# Substitutions in a nanobody against Moritella diadenosine tetraphosphate hydrolase

The starting design is a 112-residue nanobody modelled against diadenosine tetraphosphate hydrolase from Moritella.

Target sequence: MTQFLLHPQLVADTTLVGEFPLCQVLLTNDGNFPWLILVPKINGITEFHELTDEQQAQFLIESNAVSRLLKDGLYADKINIAALGNMVPQLHIHHVARFKEDACWPKPIWGQLPPISRTPEQAAQLITIISTTLKAGFISR

Starting binder: EVQLVESGGGLVQAGGSLRLSCVASGIILRRRITAWYRQPPGNERDWVATIIGRKTFYADSVKGRFTVSRDNAKNTLYLQMNSLEPEDTATYYCWDLRRKIWGQGTLVTVSS

Predicted starting complex, target first:
């Protein structure tokens, strides 16, 4: 059995919150937004269509759980979802909570602001909220 | 203009209780993610508790001793602190995640 390996750039830019049956759930270190990334735990997958039909269905279950967390749990005005693999080819899907008063509204967040580091305690707050709220087979780390 | 104003701090003996308040203006707390943090002397701010809607979340160090609540009519966040220990000595801050704003803080000193 080949161990799943997270891309080094994702390791560097995020904190692992936990995992669903298909995806790891990562919290970005950028404190500008509540910003989660789902990464299917399958080596060698670079595009969404490379997942089997069953895996795609499972992804939607997990993505919907994260979306409900961001929209209903964190009161986001909108959720932005994107797969942007030009720099990091490993398939990873961003889920970003957007607020009308956030620093980038209404533009996409990529390329707009320098990152602001989260303190360990701000990360702990968000990780606790995320881990306690997520369902659908989520296991906190 | 958005403001968070904490009050209720003071000197208390170990084992005692205190209730902190945070009055908000310029935002309505009902649909917000609001939290208490604390900054012990000479240290960084630590997360204490968060309230979102009717759900509450606590740091391990305060579970079972502290309770966060909100009065929507008064637009006020509360922190009830029981079984206080000297390690709870800190300036306590109210925080709104969406606006990323802090209050000015209220000092709690727990003597042995």
């Amino acid at each position: 059995m080949t161990q799943f390996l997270l891309h080094p750039q994702l390791v560097a830019d995020t904190t692992l919150v936990g995992e669903f049956p298909l995806c790891q759930v990562l919290l970005t270190n950028d404190g500008n937004f509540p910003w989660l990334i789902l990464v299917p735990k399958i080596n060698g997958i670079t595009e969404f269509h490379e997942l089997t039909d069953e895996q795609q269905a499972q992804f939607l279950i997990e993505s919907n759980a994260v979306s409900r967390l961001l929209k209903d749990g964190l009161y986001a005005d909108k959720i932005n979802i994107a797969a942007l693999g030009n720099m990091v080819p490993q398939l990873h899907i961003h889920h970003v909570a957007r607020f009308k008063e956030d620093a980038c509204w209404p533009k996409p967040i990529w390329g707009q602001l320098p990152p602001i580091s989260r303190t360990p305690e701000q990360a702990a707050q968000l990780i606790t909220i995320i881990s306690t709220t997520l369902k659908a087979g989520f296991i906190s780390r | 203009e958005v403001q968070l104003v904490e009050s209720g701090g003071g000197l208390v003996q170990a084992g005692g209780s205190l209730r902190l308040s945070c009055v908000a203006s310029g935002i309505i707390l009902r649909r917000r993610i609001t939290a208490w943090y604390r900054q012990p002397p000479g240290n960084e701010r630590d997360w204490v508790a968060t309230i979102i809607g009717r759900k509450t979340f606590y740091a391990d160090s305060v579970k079972g001793r502290f309770t966060v609540s909100r009065d929507n009519a008064k637009n006020t966040l509360y922190l009830q602190m029981n079984s206080l220990e000297p390690e709870d000595t800190a300036t306590y801050y109210c925080w709104d995640l969406r606006r990323k704003i802090w209050g000015q803080g209220t000092l709690v000193t727990v003597s042995s």

Numbering runs sequentially along each chain, without an antibody scheme. The binder's Tyr37, Asp46, Trp47, Thr50, Phe57 and Leu97 lie along the target's helical stretch from Glu121 to Thr132. Binder Arg31, Ile33, Ile52 and Gly53 gather around target Leu74 and Tyr75. Binder Arg32, Arg98 and Arg99 form salt bridges with target Glu101, and Arg98 also pairs with target Asp77.

Every structure and binding outcome here comes from computation rather than experiment. Each trial is compared with its parent, the best design so far.

## Trial 1: leucine 97 to valine, arginine 98 to serine

This pair of substitutions is predicted to be strongly affinity-reducing. In the parent, binder Leu97 rests on target Leu126, while Arg98 bridges target Asp77 and Glu101 and touches target Phe99. The variant cannot be placed reliably. Losing the salt bridges is a plausible cause, but the shorter valine may contribute.

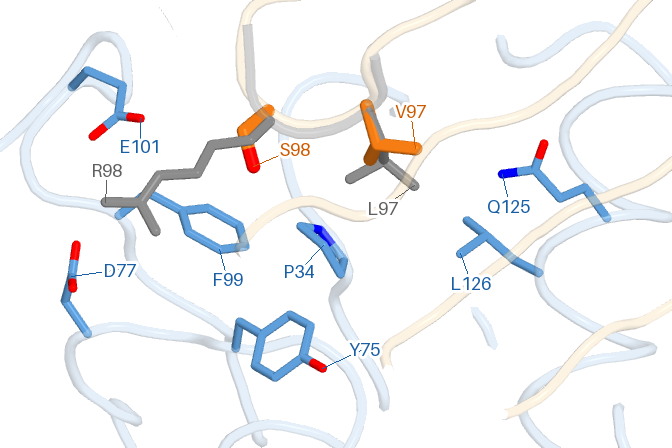
Leucine 97 to valine and arginine 98 to serine, laid onto the parent's pose near target Asp77, Glu101 and Leu126, with old side chains gray, new ones orange and target residues blue. Throughout, dashed lines are the polar contacts of just the one model drawn; a bond that most other predictions lack is treated as absent in the text.

## Trial 2: isoleucine 52 to threonine

After this substitution, the binder is expected to bind tighter. Ile52 in CDR2 lies against target Tyr75 and Ile129, whereas threonine only grazes Gly73 and Tyr75. Reduced packing does not explain a gain, though a small polar group may suit the nearby backbone. Thr52 is carried forward.

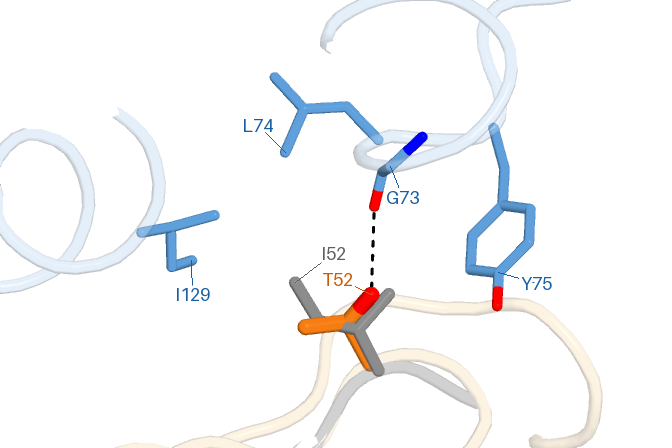
Isoleucine 52 to threonine, beside target Gly73, Tyr75 and Ile129.

## Trial 3: arginine 99 to lysine, lysine 100 to threonine

This variant's modelled affinity is far lower than the parent's. In the parent's CDR3, Arg99 pairs with target Glu101, and Lys100 lies on target Asn32 and hydrogen-bonds to its backbone. No dependable pose emerges for the variant, and either substitution could be responsible.

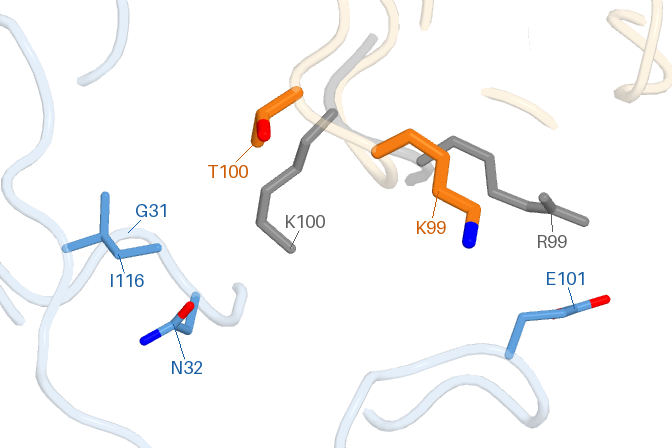
Arginine 99 to lysine and lysine 100 to threonine, near target Asn32 and Glu101.

## Trial 4: glycine 53 to arginine, leucine 97 to methionine

These substitutions give a predicted affinity loss. Binder Arg53 keeps glycine's backbone hydrogen bond to target Tyr75 and adds packing there, but Met97 only brushes target Leu126, where leucine sat snugly. Binder Arg31 and Tyr37 also lose their packing on target Tyr75 and Gln125, respectively. The added contact apparently cannot offset these losses.

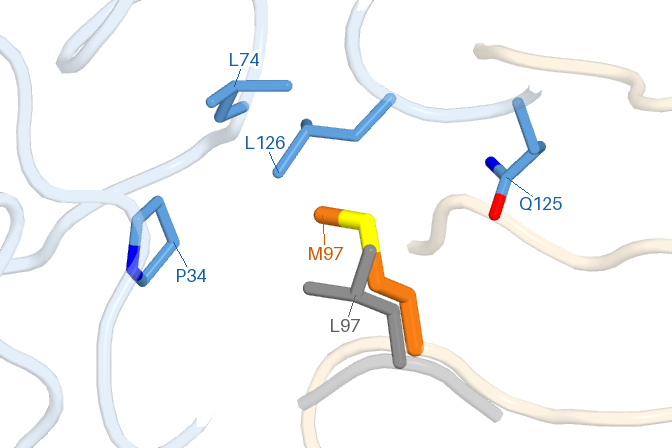
Leucine 97 to methionine, near target Leu74, Gln125 and Leu126.

## Trial 5: arginine 31 to lysine, threonine 50 to serine

When these substitutions are introduced, the complex is predicted to be tighter. Lys31 in CDR1 rests on target Tyr75 as arginine did, and Ser50 in CDR2 preserves the hydrogen bond to target Gln125. The unchanged contacts do not reveal which substitution helps or why. Both join Thr52 in the parent.

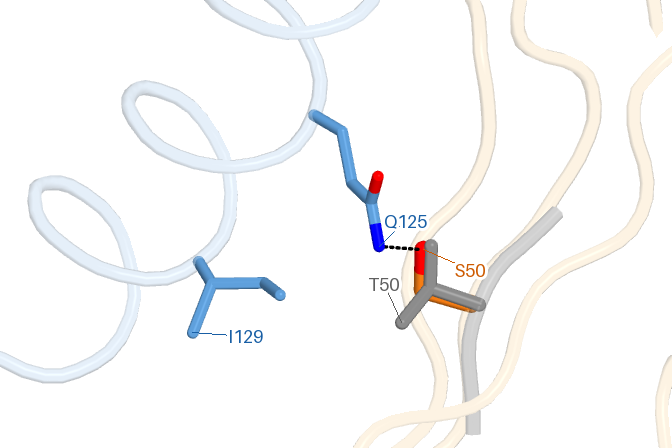
Threonine 50 to serine, beside target Gln125 and Ile129.

## Trial 6: phenylalanine 57 to lysine

Introduced into the parent, this substitution produces a large loss in computed binding. Binder Phe57 covers Thr128, Ile129 and Thr132 on the target helix, and the lysine variant finds no convincing placement. A flexible, charged chain probably cannot replace the ring's broad nonpolar face.

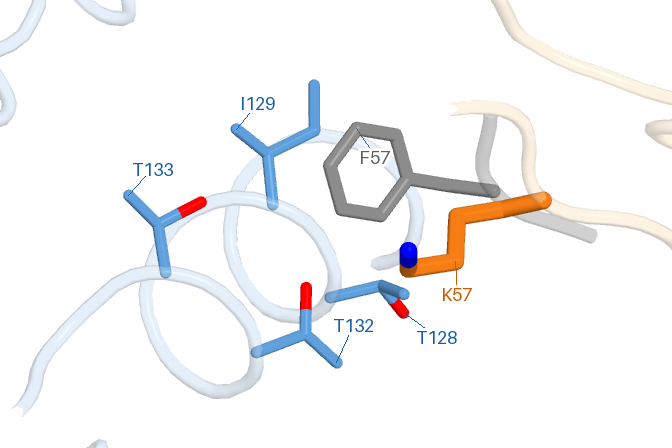
Phenylalanine 57 to lysine, near target Thr128, Ile129 and Thr132.

## Trial 7: arginine 99 to lysine

On its own, this substitution is predicted to be roughly affinity-neutral. Binder Arg99 leans on target Glu101 in this parent, while lysine hardly reaches it. That tolerance points to the replacement of binder Lys100 as the likelier problem in trial 3, although the parents differ. Arg99 stays.

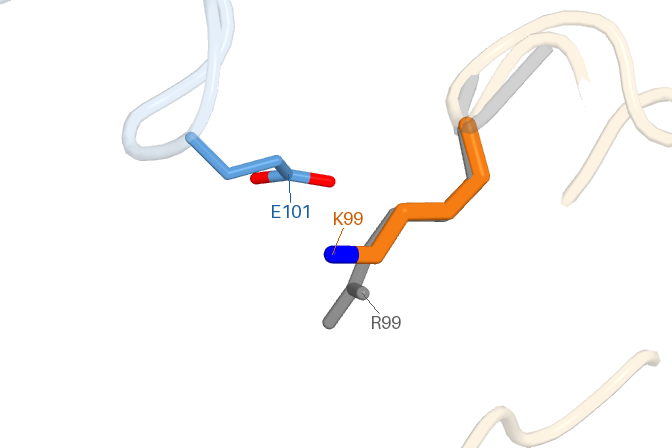
Arginine 99 to lysine, beside target Glu101.

## Trial 8: arginine 99 to serine

With serine here, the binder is expected to bind about as before. Position 99 loses steady contact with target Glu101, while binder Lys100 picks up packing on target Ile116. The charge at 99 seems dispensable, though the new contact may compensate. The parent is unchanged.

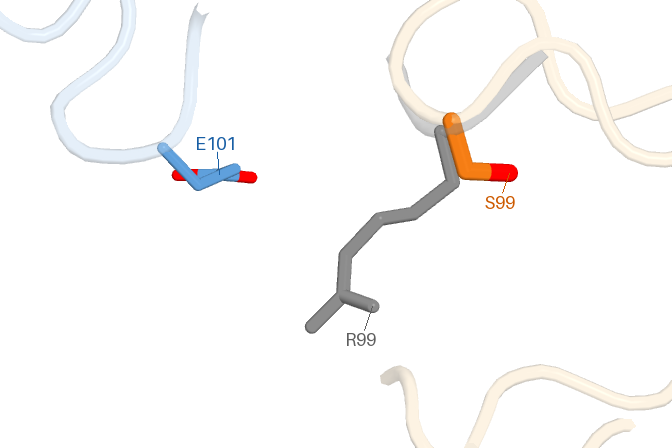
Arginine 99 to serine, near target Glu101.

## Trial 9: serine 50 to aspartate

The aspartate variant's computed affinity is much lower than the parent's. Binder Ser50 hydrogen-bonds to target Gln125, and with aspartate the binding pose becomes uncertain. A carboxylate is costly to strip of water, and neutral glutamine offers no countercharge, which may explain the loss.

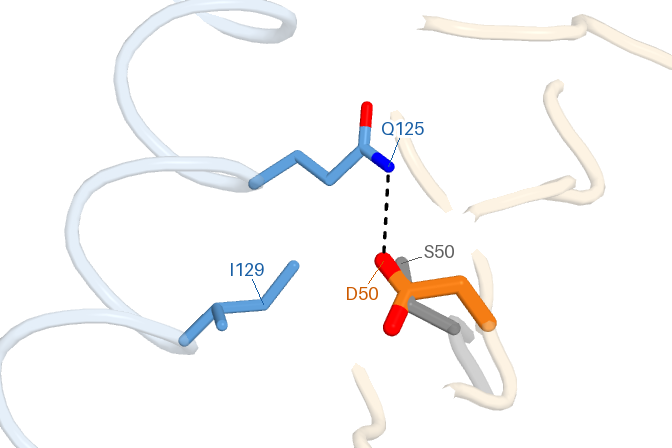
Serine 50 to aspartate, near target Gln125 and Ile129.

## Trial 10: alanine 35 to asparagine, threonine 52 to glutamine

The prediction for this pair is a large affinity loss. In the parent, binder Ala35 skims target Gln125, and Thr52 now hydrogen-bonds to the backbone of target Gly73. The variant has no reliable pose. Both replacements are larger, so crowding at either site is plausible.

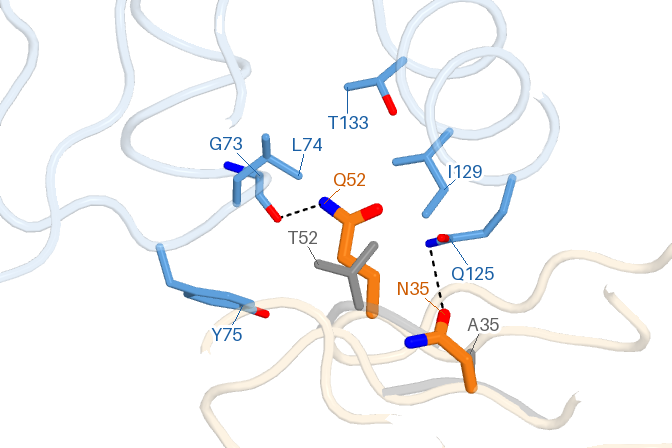
Alanine 35 to asparagine and threonine 52 to glutamine, near target Gly73, Tyr75 and Gln125.

## Trial 11: tryptophan 95 to threonine, arginine 98 to glutamate

With these substitutions, the modelled complex is far weaker. Binder Trp95 has only glancing contact with target Gln122 and Gln125, whereas Arg98 pairs with target Asp77 and Glu101. The variant's placement is unresolved. Repulsion between Glu98 and those acids is a likely cause, but losing tryptophan could also disturb the binder's own structure.

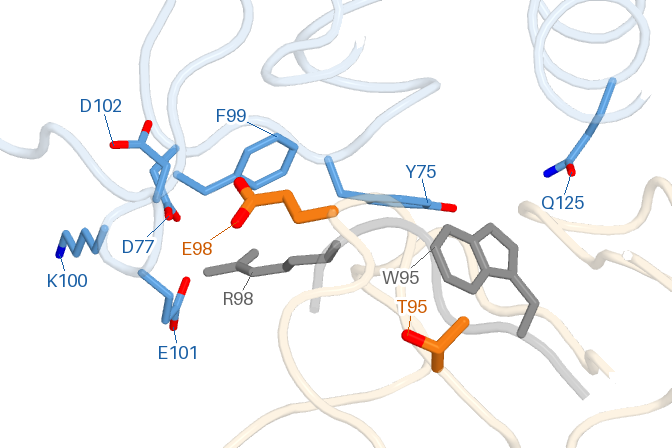
Tryptophan 95 to threonine and arginine 98 to glutamate, near target Asp77, Glu101 and Gln125.

## Trial 12: lysine 31 to leucine, leucine 97 to serine

Together, these substitutions produce a steep loss in predicted binding. The parent sets Lys31 against target Tyr75 and Leu97 against target Leu126, while the variant yields no trustworthy arrangement. Serine probably gives up hydrophobic packing, but this trial cannot separate the two effects.

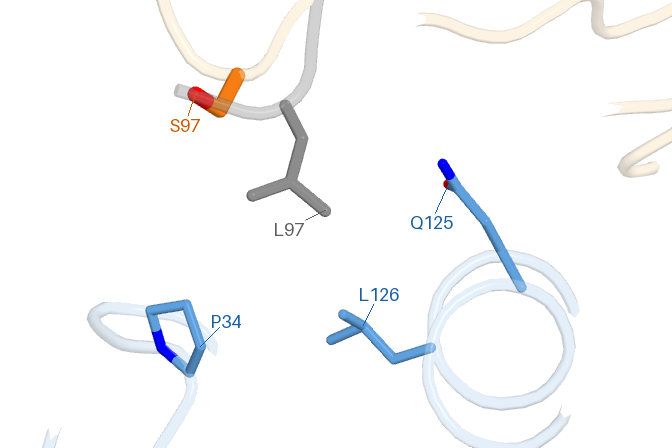
Leucine 97 to serine, laid onto the parent's pose near target Pro34, Gln125 and Leu126.

## Trial 13: serine 50 to threonine, lysine 100 to glutamine

This combination is computed to be strongly affinity-reducing. Binder Thr50 still hydrogen-bonds to target Gln125, and Gln100 keeps the bond to the backbone of target Asn32 but loses lysine's packing there. Binder Ile33 gains contact with target Tyr75. However, binder Trp47 loses a backbone hydrogen bond to target Glu121, and Leu97 comes off target Leu126. This suggests that conservative substitutions can shift the wider interface while keeping their own hydrogen bonds.

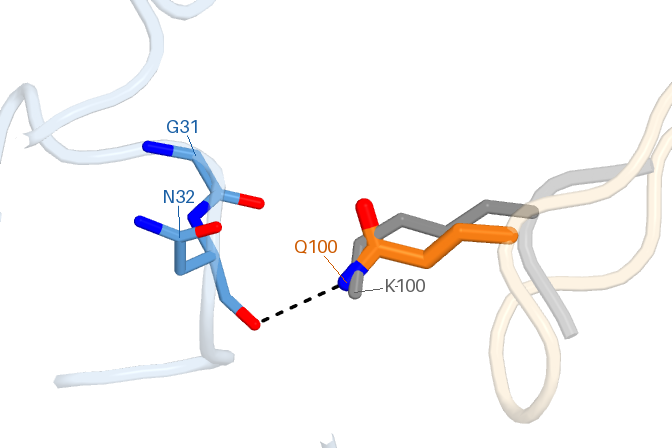
Lysine 100 to glutamine, beside target Gly31 and Asn32.

## Trial 14: lysine 31 to leucine

After this substitution alone, the binder is expected to bind much more loosely. Leucine scarcely meets target Tyr75, where lysine packed, and binder Trp47 again loses its bond to target Glu121. Lysine and arginine both reach the ring, so length or positive charge probably matters. Leu31 could account for trial 12 without any contribution from Ser97.

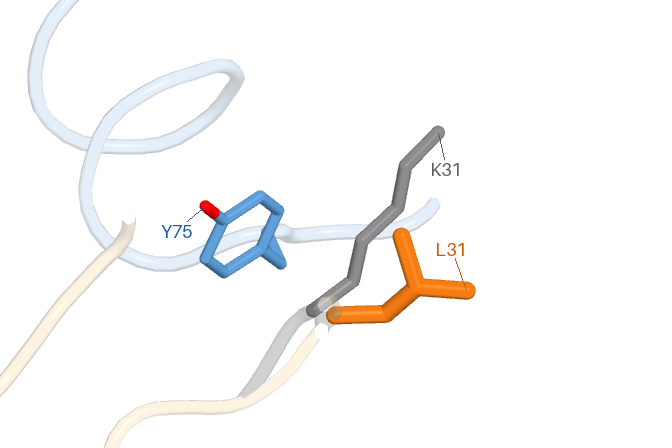
Lysine 31 to leucine, beside target Tyr75.

## Trial 15: isoleucine 33 to threonine

This variant's predicted affinity is higher than the parent's. Both side chains at this CDR1 position sit against target Leu74, so the contacts leave the gain unexplained. A smaller, more polar residue may simply fit more comfortably. Thr33 is carried forward.

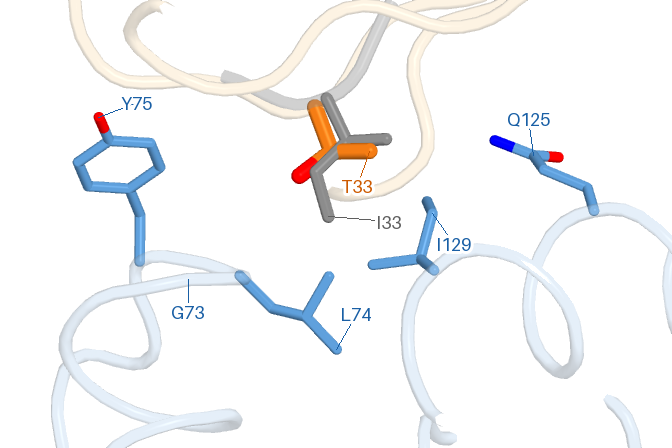
Isoleucine 33 to threonine, near target Leu74, Tyr75 and Gln125.

## Trial 16: serine 50 to threonine, arginine 99 to phenylalanine

This pair gives a large predicted affinity loss. Binder Phe99 rests on target Glu101 as arginine did, but Thr50 loses serine's hydrogen bond to target Gln125. Binder Leu97 moves from target Leu126 to Leu74, Thr33 loses its packing on Leu74, and Arg98 gains packing on Glu101. Both returns to Thr50 displace Leu97, which casts suspicion on the extra methyl group, though neither isolates it.

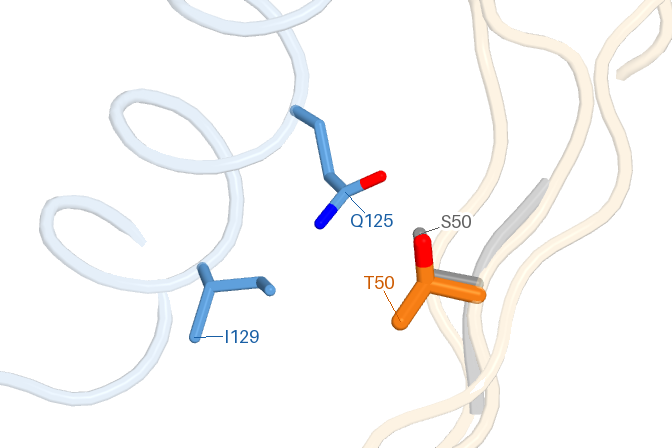
Serine 50 to threonine, near target Gln125 and Ile129.

## The final design and what the target wants

The best design comes from trial 15 and is predicted to bind far better than the start. It carries arginine 31 to lysine, isoleucine 33 to threonine, threonine 50 to serine and isoleucine 52 to threonine.

Final binder: EVQLVESGGGLVQAGGSLRLSCVASGIILRKRTTAWYRQPPGNERDWVASITGRKTFYADSVKGRFTVSRDNAKNTLYLQMNSLEPEDTATYYCWDLRRKIWGQGTLVTVSS

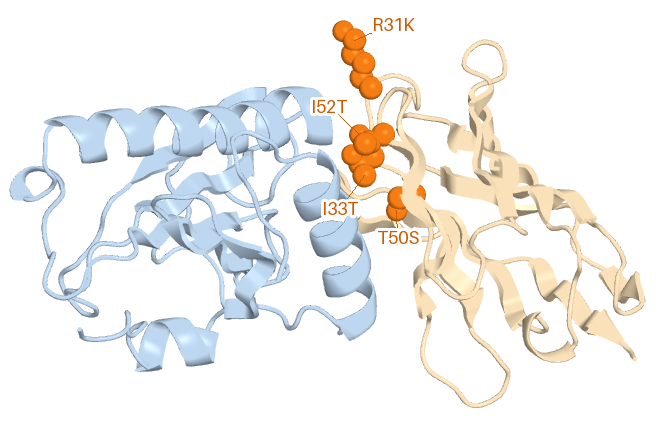
The whole final complex, with the target pale blue, the binder pale orange and side chains that differ from the start as orange spheres.

Along the target's Glu121 to Thr132 stretch, the predictions favor keeping aromatic and nonpolar cover from binder Phe57 and Leu97, alongside the untested Tyr37 and Trp47. They also favor small, neutral hydroxyl residues on the binder: Thr33 against target Leu74, Ser50 bonded to target Gln125, and Thr52 bonded to the backbone of target Gly73.

Long, positive side chains appear to suit binder position 31 at target Tyr75, position 98 at target Asp77 and Glu101, and position 100 at target Asn32. The evidence for 97, 98 and 100 comes only from paired substitutions. Binder position 99 is more forgiving, accepting lysine or serine.

The clearest things to avoid in the binder, according to the predictions, are leucine at 31, aspartate at 50 and lysine at 57. More tentatively, they argue against adding bulk at 35, 50 or 52, replacing Leu97, or removing the positive charge at 98 or 100.